# Fitting an antibody to a cyclophilin-like domain

A surface that mixes aromatic rings, charged side chains and glycine-rich turns poses a chemical problem: a binder must cover the rings without burying polar groups unpartnered. Here the surface belongs to a cyclophilin-like domain-containing protein from Propionibacterium, and the binder is an antibody Fv. All structures and effects on binding below are inferred by computation, not observed.

Target: MLNRIALSRRGFAALLTGAASATLVASAGCGRGSGGADDAPATGQSSPTGSSTARHDEEDGMLTLSIDGRDVDVAWEDNETVRALADAATDEPVTVQMSRYGGFEQVGGLGFDLPHDDERITTAAGDIVLYTGDQIVVFYGSNTWEYTRLGRIQGMSDDELGALLGSGDVRMTFSVS

Starting antibody: VH: QVQLVQSGAEVKKPGSSVKVSCKASGGTFSDYVVSWVRQAPGQGLEWMGWINVVTGLTNYAQKFQGRVIITADESSNTAYMELNSLKSEDTAVYYCAKAGYGPNGTLDKSDQFILGIWGQGTMVTVSS VL: DIVLTQTPLSLPVSLGDQASISCRSSQSLLDVFGDQMLHWYLQKPGQSPKLLIYKASNRFSGVPDRFSGSGSGTDFTLKISRVEAEDLGVYFCSQTHGDSPITFGAGTKLELK

Predicted complex (target, then binder):
């Protein structure tokens, strides 16, 4: 299937497997303890004690995407990366200035790193992925490269995606509602 | 290092078509873009289009839109460029080209369009 | 389309001279990844073009260090510190910026005077 860039991809995959996010996310999870789930559970709140695990609380909003102010329906992946993006967008929206690249994608920097687990994939119109841990990519065409999947835009044809994403650089806003 | 080997020279009449092949050898044809570039005698270089050999996605220069068809056969490591409705001004050497590695062997996503490896060229002569 | 203007179009030299070739772009070649997407090629008579410099300043594999590239935005320069006989031919700049069609400069012929 994918056998290109053996020197880059194989070495990179091994590194990412070892760095599989657990370390970074665990640290961030502890850092978010100010809203604290498992702080002295005898406390008032959000203790896993007793706990906490069955129900999401008000902090478990839905990650949403708008493009140039237009709400876009997305089927998000259920992975650590998407959860980290949602966490980053919880207090304030994350806005990304995108640029068209290659005639098949929009790409823009987040300004921060997310945990990522890159695989060589072939993308399709509507796919949303993370490149190198810090860049959002959304497709109106296709490419084959090392990415972490974030989701896919729903309810739009390839022609509609081309009109939305292929006519000019867009601004993407991630929010938790 | 991969090499690109093109089909032989062709002589064509106006109004006909030509199909030039480009075969990768000494490595896999790869997941990368293959471009076609032509050069009329004594002239500069003119990009015609590219194909992503994995996805089949093509991008054509507007000048050639409607006359050029770029295809690839991944199983044979071969890309093709077909130019239709030939005119005398289509007389040129036609090159295929693709990305190659720099001295450090690293290839970023943007590098896929940089023409590091070129075929030997195929002379196409269009004459009455 | 992005227009690349090379100067000079002909550059007569003696062996051992330093040579300098300019390429000016009709728009900035800085891409979203932070790279200057301007590249330099040498075409010797009867041969295919060969990549010398990519992304303004990076030497391609096997290219001698007497070749150097510089510049940013719209202005780029290729230099040859000491011209050798094997360096004679036509030099082209090219760009692969963003989603623009790939374009080339008109070429600069480096030749013995």
């Amino acid at each position: 299937m994918l056998n290109r860039i053996a020197l880059s991809r194989r070495g990179f995959a091994a590194l990412l497997t070892g760095a599989a996010s657990a370390t970074l996310v665990a640290s961030a999870g502890c850092g978010r303890g100010s809203g604290g789930a498992d702080d002295a559970p005898a406390t008032g709140q959000s203790s896993p004690t007793g706990s906490s695990t069955a129900r999401h609380d008000e902090e478990d909003g839905m990650l949403t995407l708008s493009i140039d102010g237009r709400d876009v329906d997305v089927a998000w992946e259920d992975n650590e990366t998407v959860r980290a993006l949602a966490d980053a967008a919880t207090d304030e929206p994350v806005t990304v200035q995108m640029s068209r690249y290659g005639g098949f994608e929009q790409v823009g920097g987040l300004g921060f790193d997310l945990p990522h687990d890159d695989e060589r994939i072939t993308t399709a119109a509507g796919d949303i992925v993370l490149y190198t841990g810090d860049q959002i990519v959304v497709f109106y065409g296709s490419n084959t490269w090392e990415y972490t999947r974030l989701g896919r835009i729903q309810g739009m044809s390839d022609d509609e995606l081309g009109a939305l994403l292929g006519s000019g650089d867009v601004r993407m806003t991630f929010s938790v509602s | 290092q991969v090499q690109l080997v093109q089909s032989g020279a062709e002589v064509k009449k106006p109004g006909s078509s030509v199909k030039v092949s480009c075969k990768a050898s000494g490595g896999t044809f790869s997941d990368y873009v293959v471009s076609w570039v032509r050069q009329a005698p004594g002239q500069g270089l003119e990009w015609m289009g590219w194909i992503n050999v994995v996805t089949g996605l093509t991008n054509y220069a507007q000048k050639f839109q409607g006359r050029v068809i770029i295809t690839a056969d991944e199983s044979s490591n071969t890309a093709y460029m077909e130019l239709n409705s030939l005119k005398s001004e289509d007389t040129a050497v036609y090159y295929c080209a693709k990305a190659g590695y720099g001295p450090n062997g690293t290839l970023d996503k943007s590098d896929q369009f940089i023409l590091g490896i070129w075929g030997q060229g195929t002379m196409v002569t269009v004459s009455s | 389309d992005i227009v690349l203007t090379q100067t000079p179009l002909s550059l007569p030299v003696s062996l051992g001279d330093q040579a300098s070739i300019s390429c000016r772009s009709s728009q900035s070649l800085l891409d979203v990844f932070g790279d200057q997407m301007l590249h330099w090629y040498l075409q010797k008579p009867g041969q295919s073009p060969k990549l010398l410099i990519y992304k303004a300043s990076n030497r391609f594999s096997g290219v001698p260090d007497r070749f150097s590239g510089s510049g940013s935005g719209t202005d780029f320069t290729l230099k040859i510190s000491r011209v050798e006989a094997e360096d004679l031919g036509v030099y082209f700049c090219s760009q692969t910026h963003g989603d623009s069609p790939i374009t080339f400069g008109a070429g600069t012929k480096l030749e013995l005077k």

Antibody residues carry HC (heavy chain) or LC (light chain), numbered sequentially along each chain; unprefixed residues are the target's. Each variant is compared with the parent sequence, the best design up to that point.

## HC T28D, HC L57I and LC V32Y

What follows from adding an acid, moving a branch and introducing a ring?

Prediction: The variant scores far below the parent sequence, which stays. Originally, HC Thr28 grazes Asn3, HC Leu57 rests against Phe104, and LC Val32 meets Ser99 and Val107. Tyrosine might crowd that last spot, but the variant has no reliable pose to show it.

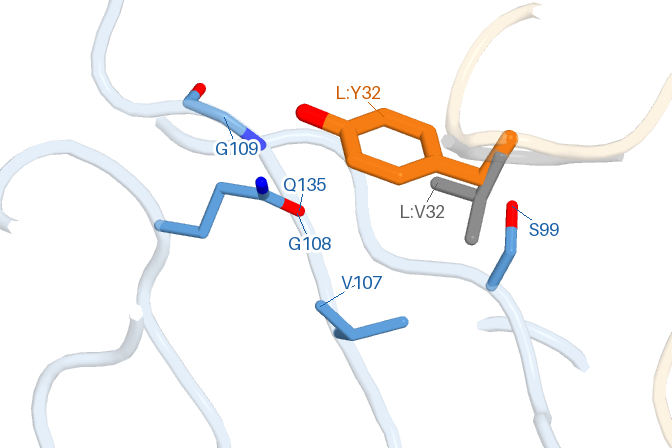
LC V32Y overlaid on the parent pose near Ser99 and Val107, with the old side chain gray, the new one orange and target residues blue. Only one of the repeated predictions is pictured each time, with dashes for its possible hydrogen bonds; the text goes by what most predictions agree on, which may be fewer bonds.

## HC L107I, HC K109V and HC F113K

Can the third heavy-chain loop rearrange its charge and hydrophobic groups?

Prediction: It greatly underperforms in silico and is dropped. In the parent, HC Lys109 forms a salt bridge with Glu105 and lies against Tyr131, Trp145 and Tyr147. HC Phe113 covers Tyr101, Gly102 and Phe104, while HC Leu107 brushes Ile5 and Trp145. No dependable pose emerges. Valine cannot make the salt bridge, and lysine may suit the aromatic patch poorly.

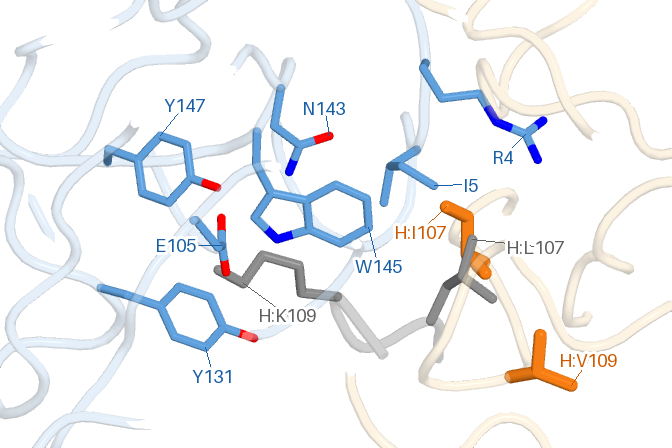
HC K109V and HC L107I overlaid on the parent pose, with Ile5, Glu105, Tyr131 and Trp145.

## HC L57N, HC T106R and HC K109P

How do an amide, an arginine and a proline fare together?

Prediction: By the model, this variant is far less likely to bind, so the parent stands. Its placement is uncertain. Proline lacks both the charge HC Lys109 offers Glu105 and a backbone NH. The other mutations put polarity where HC Leu57 meets Phe104 and bulk where HC Thr106 skims Leu7, so the cause is unresolved.

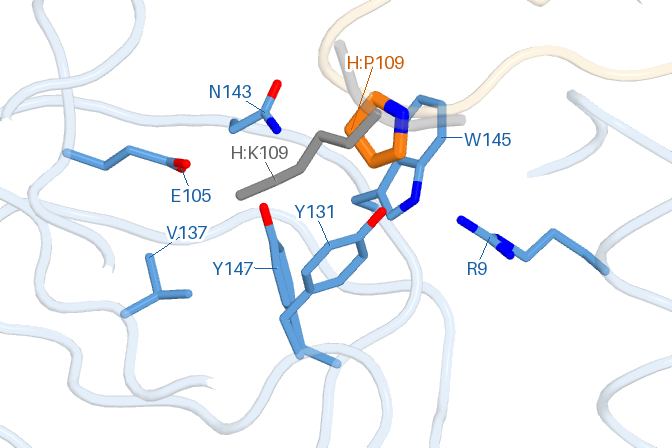
HC K109P overlaid on the parent pose, with Glu105, Tyr131, Trp145 and Tyr147.

## HC S30G, HC Y32P, HC D111E and LC Q36N

What happens when glycine and proline arrive alongside two changes in side-chain length?

Prediction: The variant is superior by the score and becomes the parent sequence. The antibody shifts. HC Ser30 only grazes Arg4, whereas HC Gly30 hydrogen-bonds to Arg120 through its backbone. Light contact with Arg4 and Ile5 by HC Tyr32 gives way to light contact with Arg120, Asn143 and Thr144 by HC Pro32. HC Glu111 now brushes Tyr101; LC position 36 stays clear.

Elsewhere, HC Asp108 gains a hydrogen bond to Tyr131, and HC Asp31 trades its Arg120 salt bridge for packing against Trp145. HC Leu57 loosens from Phe104, and HC Lys109 loses its Tyr147 hydrogen bond. Glycine and proline may reshape their loop favorably, though no mutation is isolated.

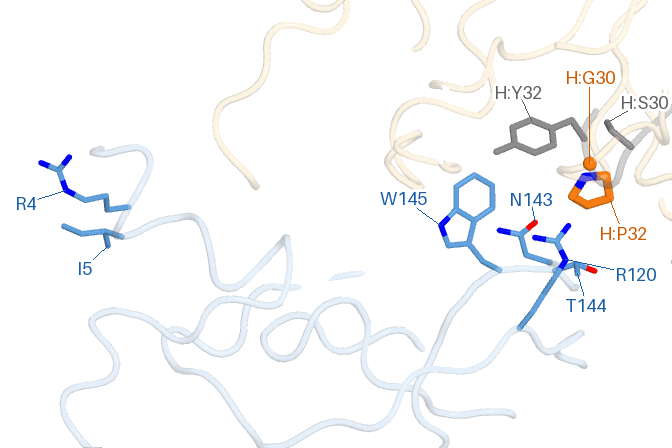
HC Y32P and HC S30G, with Arg4, Arg120, Asn143 and Thr144.

## HC W50M, HC K109N, HC F113Y and LC G98I

Can four contact residues change at once?

Prediction: The result scores far below the parent and is discarded, with no trustworthy pose. Methionine removes the HC Trp50 ring from Phe104, asparagine cannot form a salt bridge with Glu105, and tyrosine adds a hydroxyl where HC Phe113 meets Tyr101 and Phe104. Isoleucine adds bulk where the LC Gly98 backbone bonds to Gly102. Any could contribute.

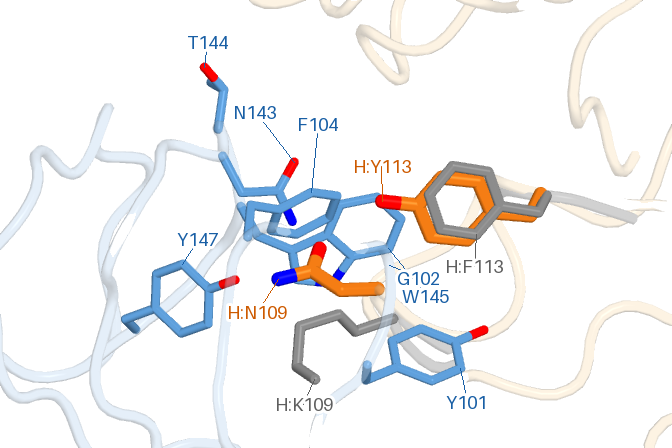
HC K109N and HC F113Y overlaid on the parent pose, with Tyr101, Phe104, Trp145 and Tyr147.

## LC F33W and LC G98Y

What do larger aromatics do on the light chain?

Prediction: They are far inferior by the score and are not kept. LC Phe33 touches Val107, Gly108 and Gln135; tryptophan leaves Gly108 but adds Arg9, Tyr101, Tyr131 and a hydrogen bond to Gln135. LC Tyr98 retains the Gly102 backbone bond and reaches Arg100 and Tyr101. However, the pose moves, costing HC Ser110 its backbone bond to Tyr101 and HC Asp108 its packing on Tyr131. Local gains may come at the heavy chain's expense.

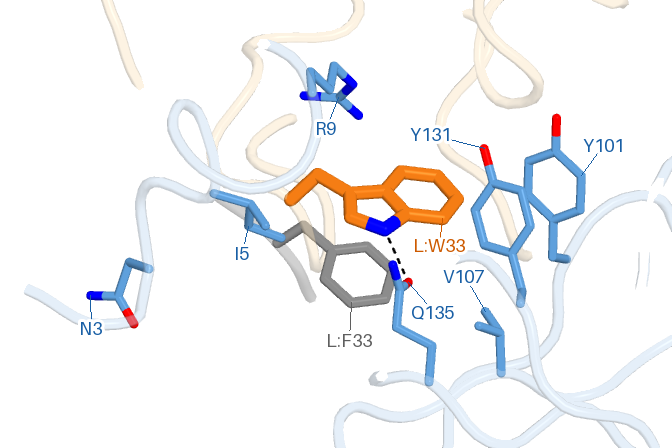
LC F33W, with Arg9, Tyr101, Val107, Tyr131 and Gln135.

## HC W50F, HC L57G and LC D99Y

What is the effect of trimming two side chains and replacing an acid with a ring?

Prediction: This combination underperforms greatly in silico, leaving the parent in place. Phenylalanine at HC position 50 still meets Phe104, but glycine gives up the faint contacts of HC Leu57. LC Tyr99 lies against Arg100 without aspartate's salt bridge. As the pose shifts, HC Asp108 leaves Tyr131 and HC Asp31 leaves Trp145. The lost polar pairings are plausible costs.

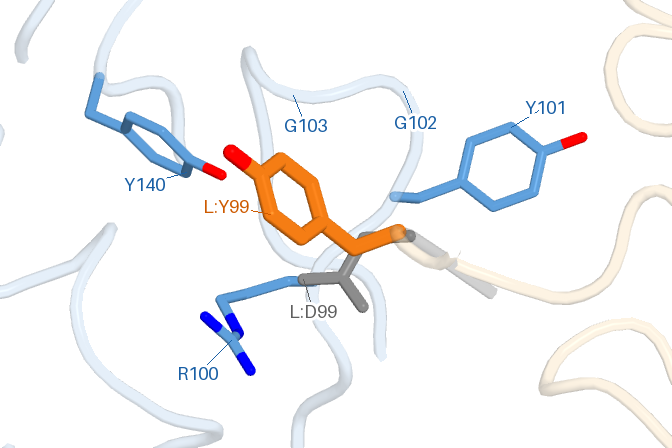
LC D99Y near Arg100 and Tyr101, with the parent overlaid on the variant's pose.

## HC G100A, HC Y101K and HC I114V

Do mutations matter where the parent makes no steady contact?

Prediction: The variant outperforms the parent in silico and replaces it. None of these positions touches the target consistently, before or after, so contacts do not explain the gain. The pose shifts, perhaps through altered loop shape.

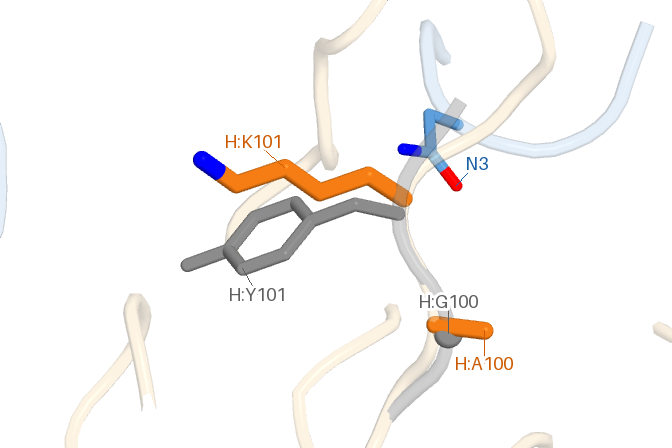
HC Y101K and HC G100A, with Asn3 and the parent overlaid on the variant's pose.

## LC Y54S and LC G98V

How does a smaller framework residue combine with a branched loop residue?

Prediction: The model rates the pair far less likely to bind; neither is retained. LC position 54 stays off the target. LC Val98 touches Tyr101 but loses glycine's backbone bond to Gly102. In the shifted pose, HC Ser110 loses its Tyr101 bond and HC Phe113 leaves Tyr101 and Gly102, although HC Asp31 regains Arg120. A side chain here may obstruct close backbone approach.

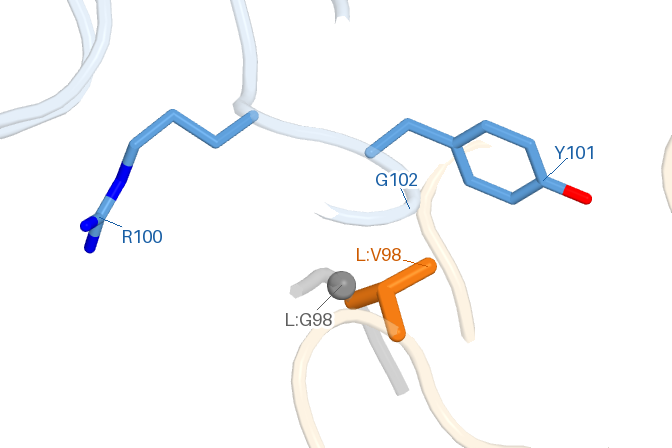
LC G98V, with Arg100, Tyr101 and Gly102.

## HC P103L and HC K109Y

Can tyrosine stand in for lysine while a proline becomes leucine?

Prediction: The variant scores far below the parent, which is kept. HC Tyr109 still lies against Tyr131, Trp145 and Tyr147 and hydrogen-bonds to Glu105 and Tyr147, but the salt bridge disappears. The pose moves, and HC Asp108 loses its Tyr131 bond. A neutral hydroxyl may be a poor substitute for charge. HC position 103 makes no steady contact either way, yet removing proline could loosen the loop.

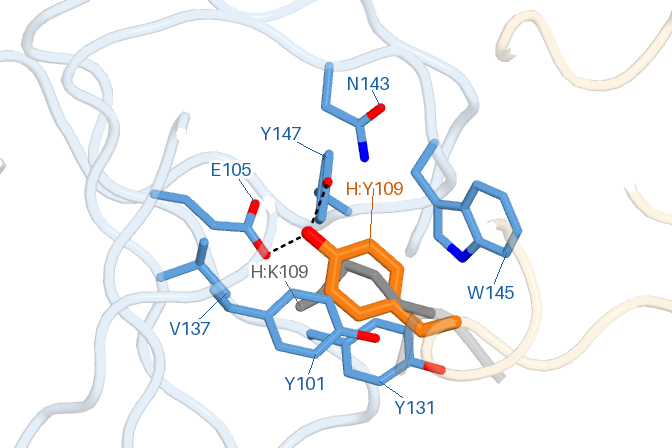
HC K109Y, with Glu105, Tyr131, Trp145 and Tyr147.

## HC G102N and HC F113L

What comes of adding an amide and exchanging a ring for leucine?

Prediction: Superior by the score, this variant becomes the parent sequence. HC position 102 remains out of steady contact. HC Leu113 keeps only Tyr101 of phenylalanine's partners, releasing Gly102 and Phe104. With the shift in pose, HC Asn59 hydrogen-bonds to the Gly102 backbone, HC Thr55 meets Ser142 and HC Leu57 meets Gly141. HC Lys109 gives up Tyr147 packing and a backbone bond to Tyr101. The smaller side chain may let the second heavy-chain loop settle closer, though asparagine could also matter.

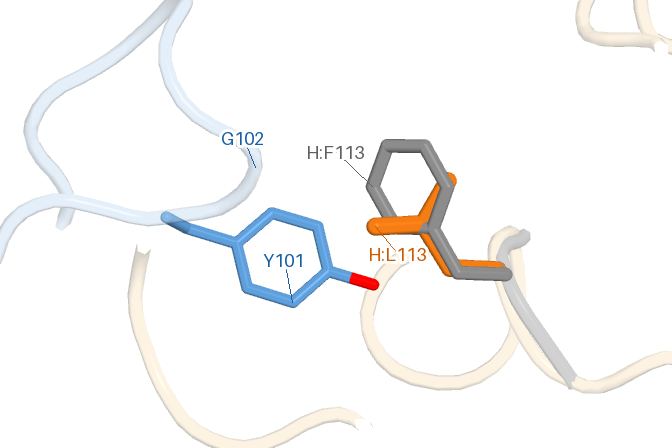
HC F113L near Tyr101 and Gly102, with the parent overlaid on the variant's pose.

## HC G30D and HC L57V

How does the interface respond to an added acid and a shorter hydrophobe?

Prediction: The variant is inferior by the score and is set aside. HC Asp30 preserves the backbone bond to Arg120 without adding a salt bridge. HC Leu57 rests against Leu7 and Gly141, whereas valine merely skims Ser142. The HC Thr55 packing and HC Asn59 bond also vanish, suggesting that leucine's reach helps seat this loop.

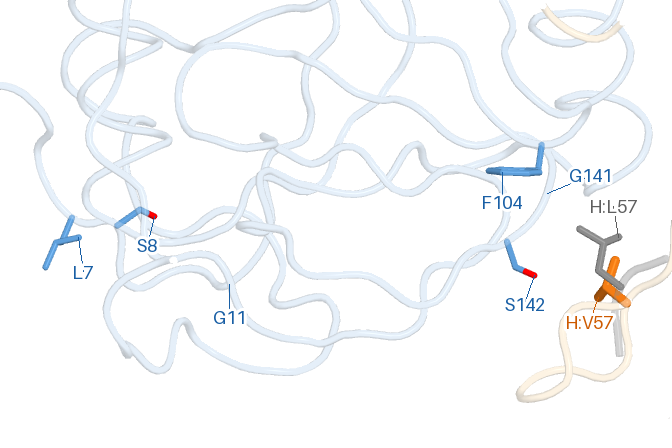
HC L57V, with Leu7, Gly141 and Ser142.

## LC G98W and LC D99T

Can the third light-chain loop take tryptophan and threonine?

Prediction: Binding is far less likely by the model, and the parent remains. No credible pose forms. Tryptophan could crowd the approach LC Gly98 makes to Gly102, and threonine lacks the charge LC Asp99 offers Arg100.

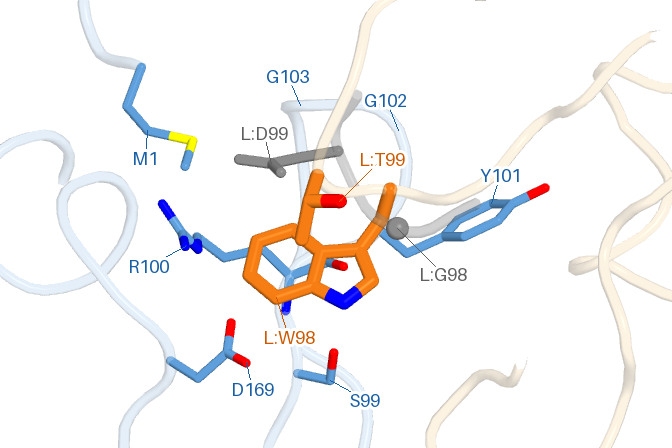
LC G98W and LC D99T overlaid on the parent pose, with Arg100, Tyr101 and Gly102.

## HC D31V, HC L57H, HC S110V and LC P101E

What if two polar residues turn hydrophobic and two nonpolar residues turn polar?

Prediction: The variant underperforms by a wide margin in silico and is not adopted. In the parent, HC Asp31 meets Trp145, HC Leu57 meets Leu7 and Gly141, and the HC Ser110 backbone bonds to Tyr101; LC Pro101 has no steady partner. Histidine may suit Leu7 poorly, but without a reliable pose the cause stays open.

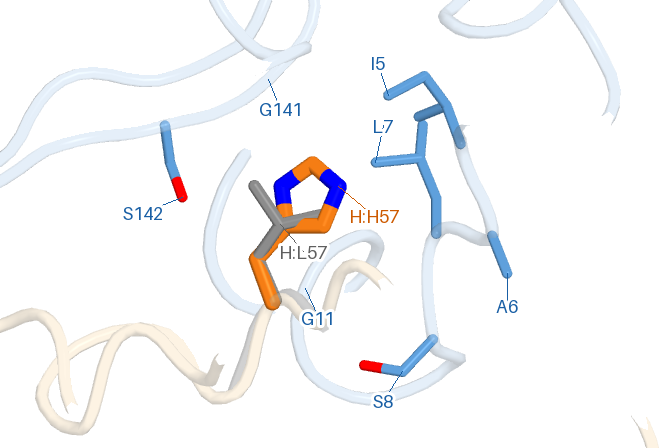
HC L57H overlaid on the parent pose, with Leu7, Gly141 and Ser142.

## The resulting design

The best design carries HC S30G, Y32P, G100A, Y101K, G102N, D111E, F113L and I114V, plus LC Q36N. It scores far above the starting antibody, and its interface is predicted with confidence.

Final antibody: VH: QVQLVQSGAEVKKPGSSVKVSCKASGGTFGDPVVSWVRQAPGQGLEWMGWINVVTGLTNYAQKFQGRVIITADESSNTAYMELNSLKSEDTAVYYCAKAAKNPNGTLDKSEQLVLGIWGQGTMVTVSS VL: DIVLTQTPLSLPVSLGDQASISCRSSQSLLDVFGDNMLHWYLQKPGQSPKLLIYKASNRFSGVPDRFSGSGSGTDFTLKISRVEAEDLGVYFCSQTHGDSPITFGAGTKLELK

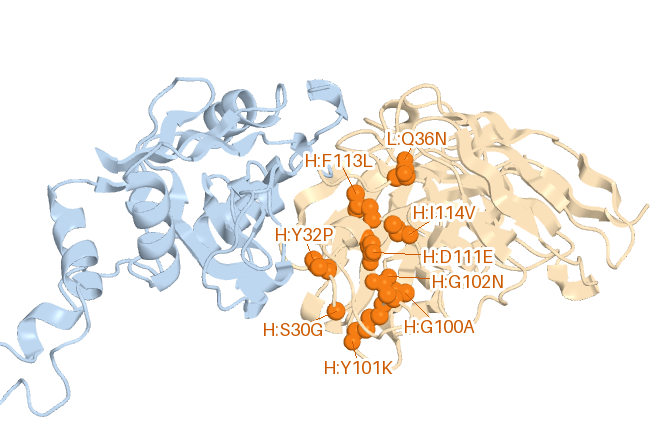
The final complex, with the target pale blue, the antibody pale orange and side chains that differ from the start as orange spheres.

## What the predictions favor

The predictions favor two charge pairs: HC Lys109 with Glu105, its long side chain lying against Tyr131 and Trp145, and LC Asp99 with Arg100. They also favor tiny LC Gly98, bonded backbone to backbone with Gly102. Every variant replacing one of these three scores far lower, though always with accompanying mutations.

Around them, the modelled interface uses aromatics at HC Trp50 for Phe104 and LC Phe33 for Val107 and Gln135. Leucine serves at HC 57 against Leu7 and Gly141, and at HC 113 against Tyr101. Polar side chains supply hydrogen bonds: HC Asp108 to Tyr131, HC Asn59 to Gly102, HC Thr55 to Ser142 and HC Gln112 to Asn143. The backbones of HC Gly30 and HC Ser110 engage Arg120 and Tyr101.

On this evidence, avoid neutralizing either charge pair, enlarging LC Gly98 or shortening HC Leu57. Judge added bulk by the whole predicted interface, since a residue can gain contacts while others lose theirs.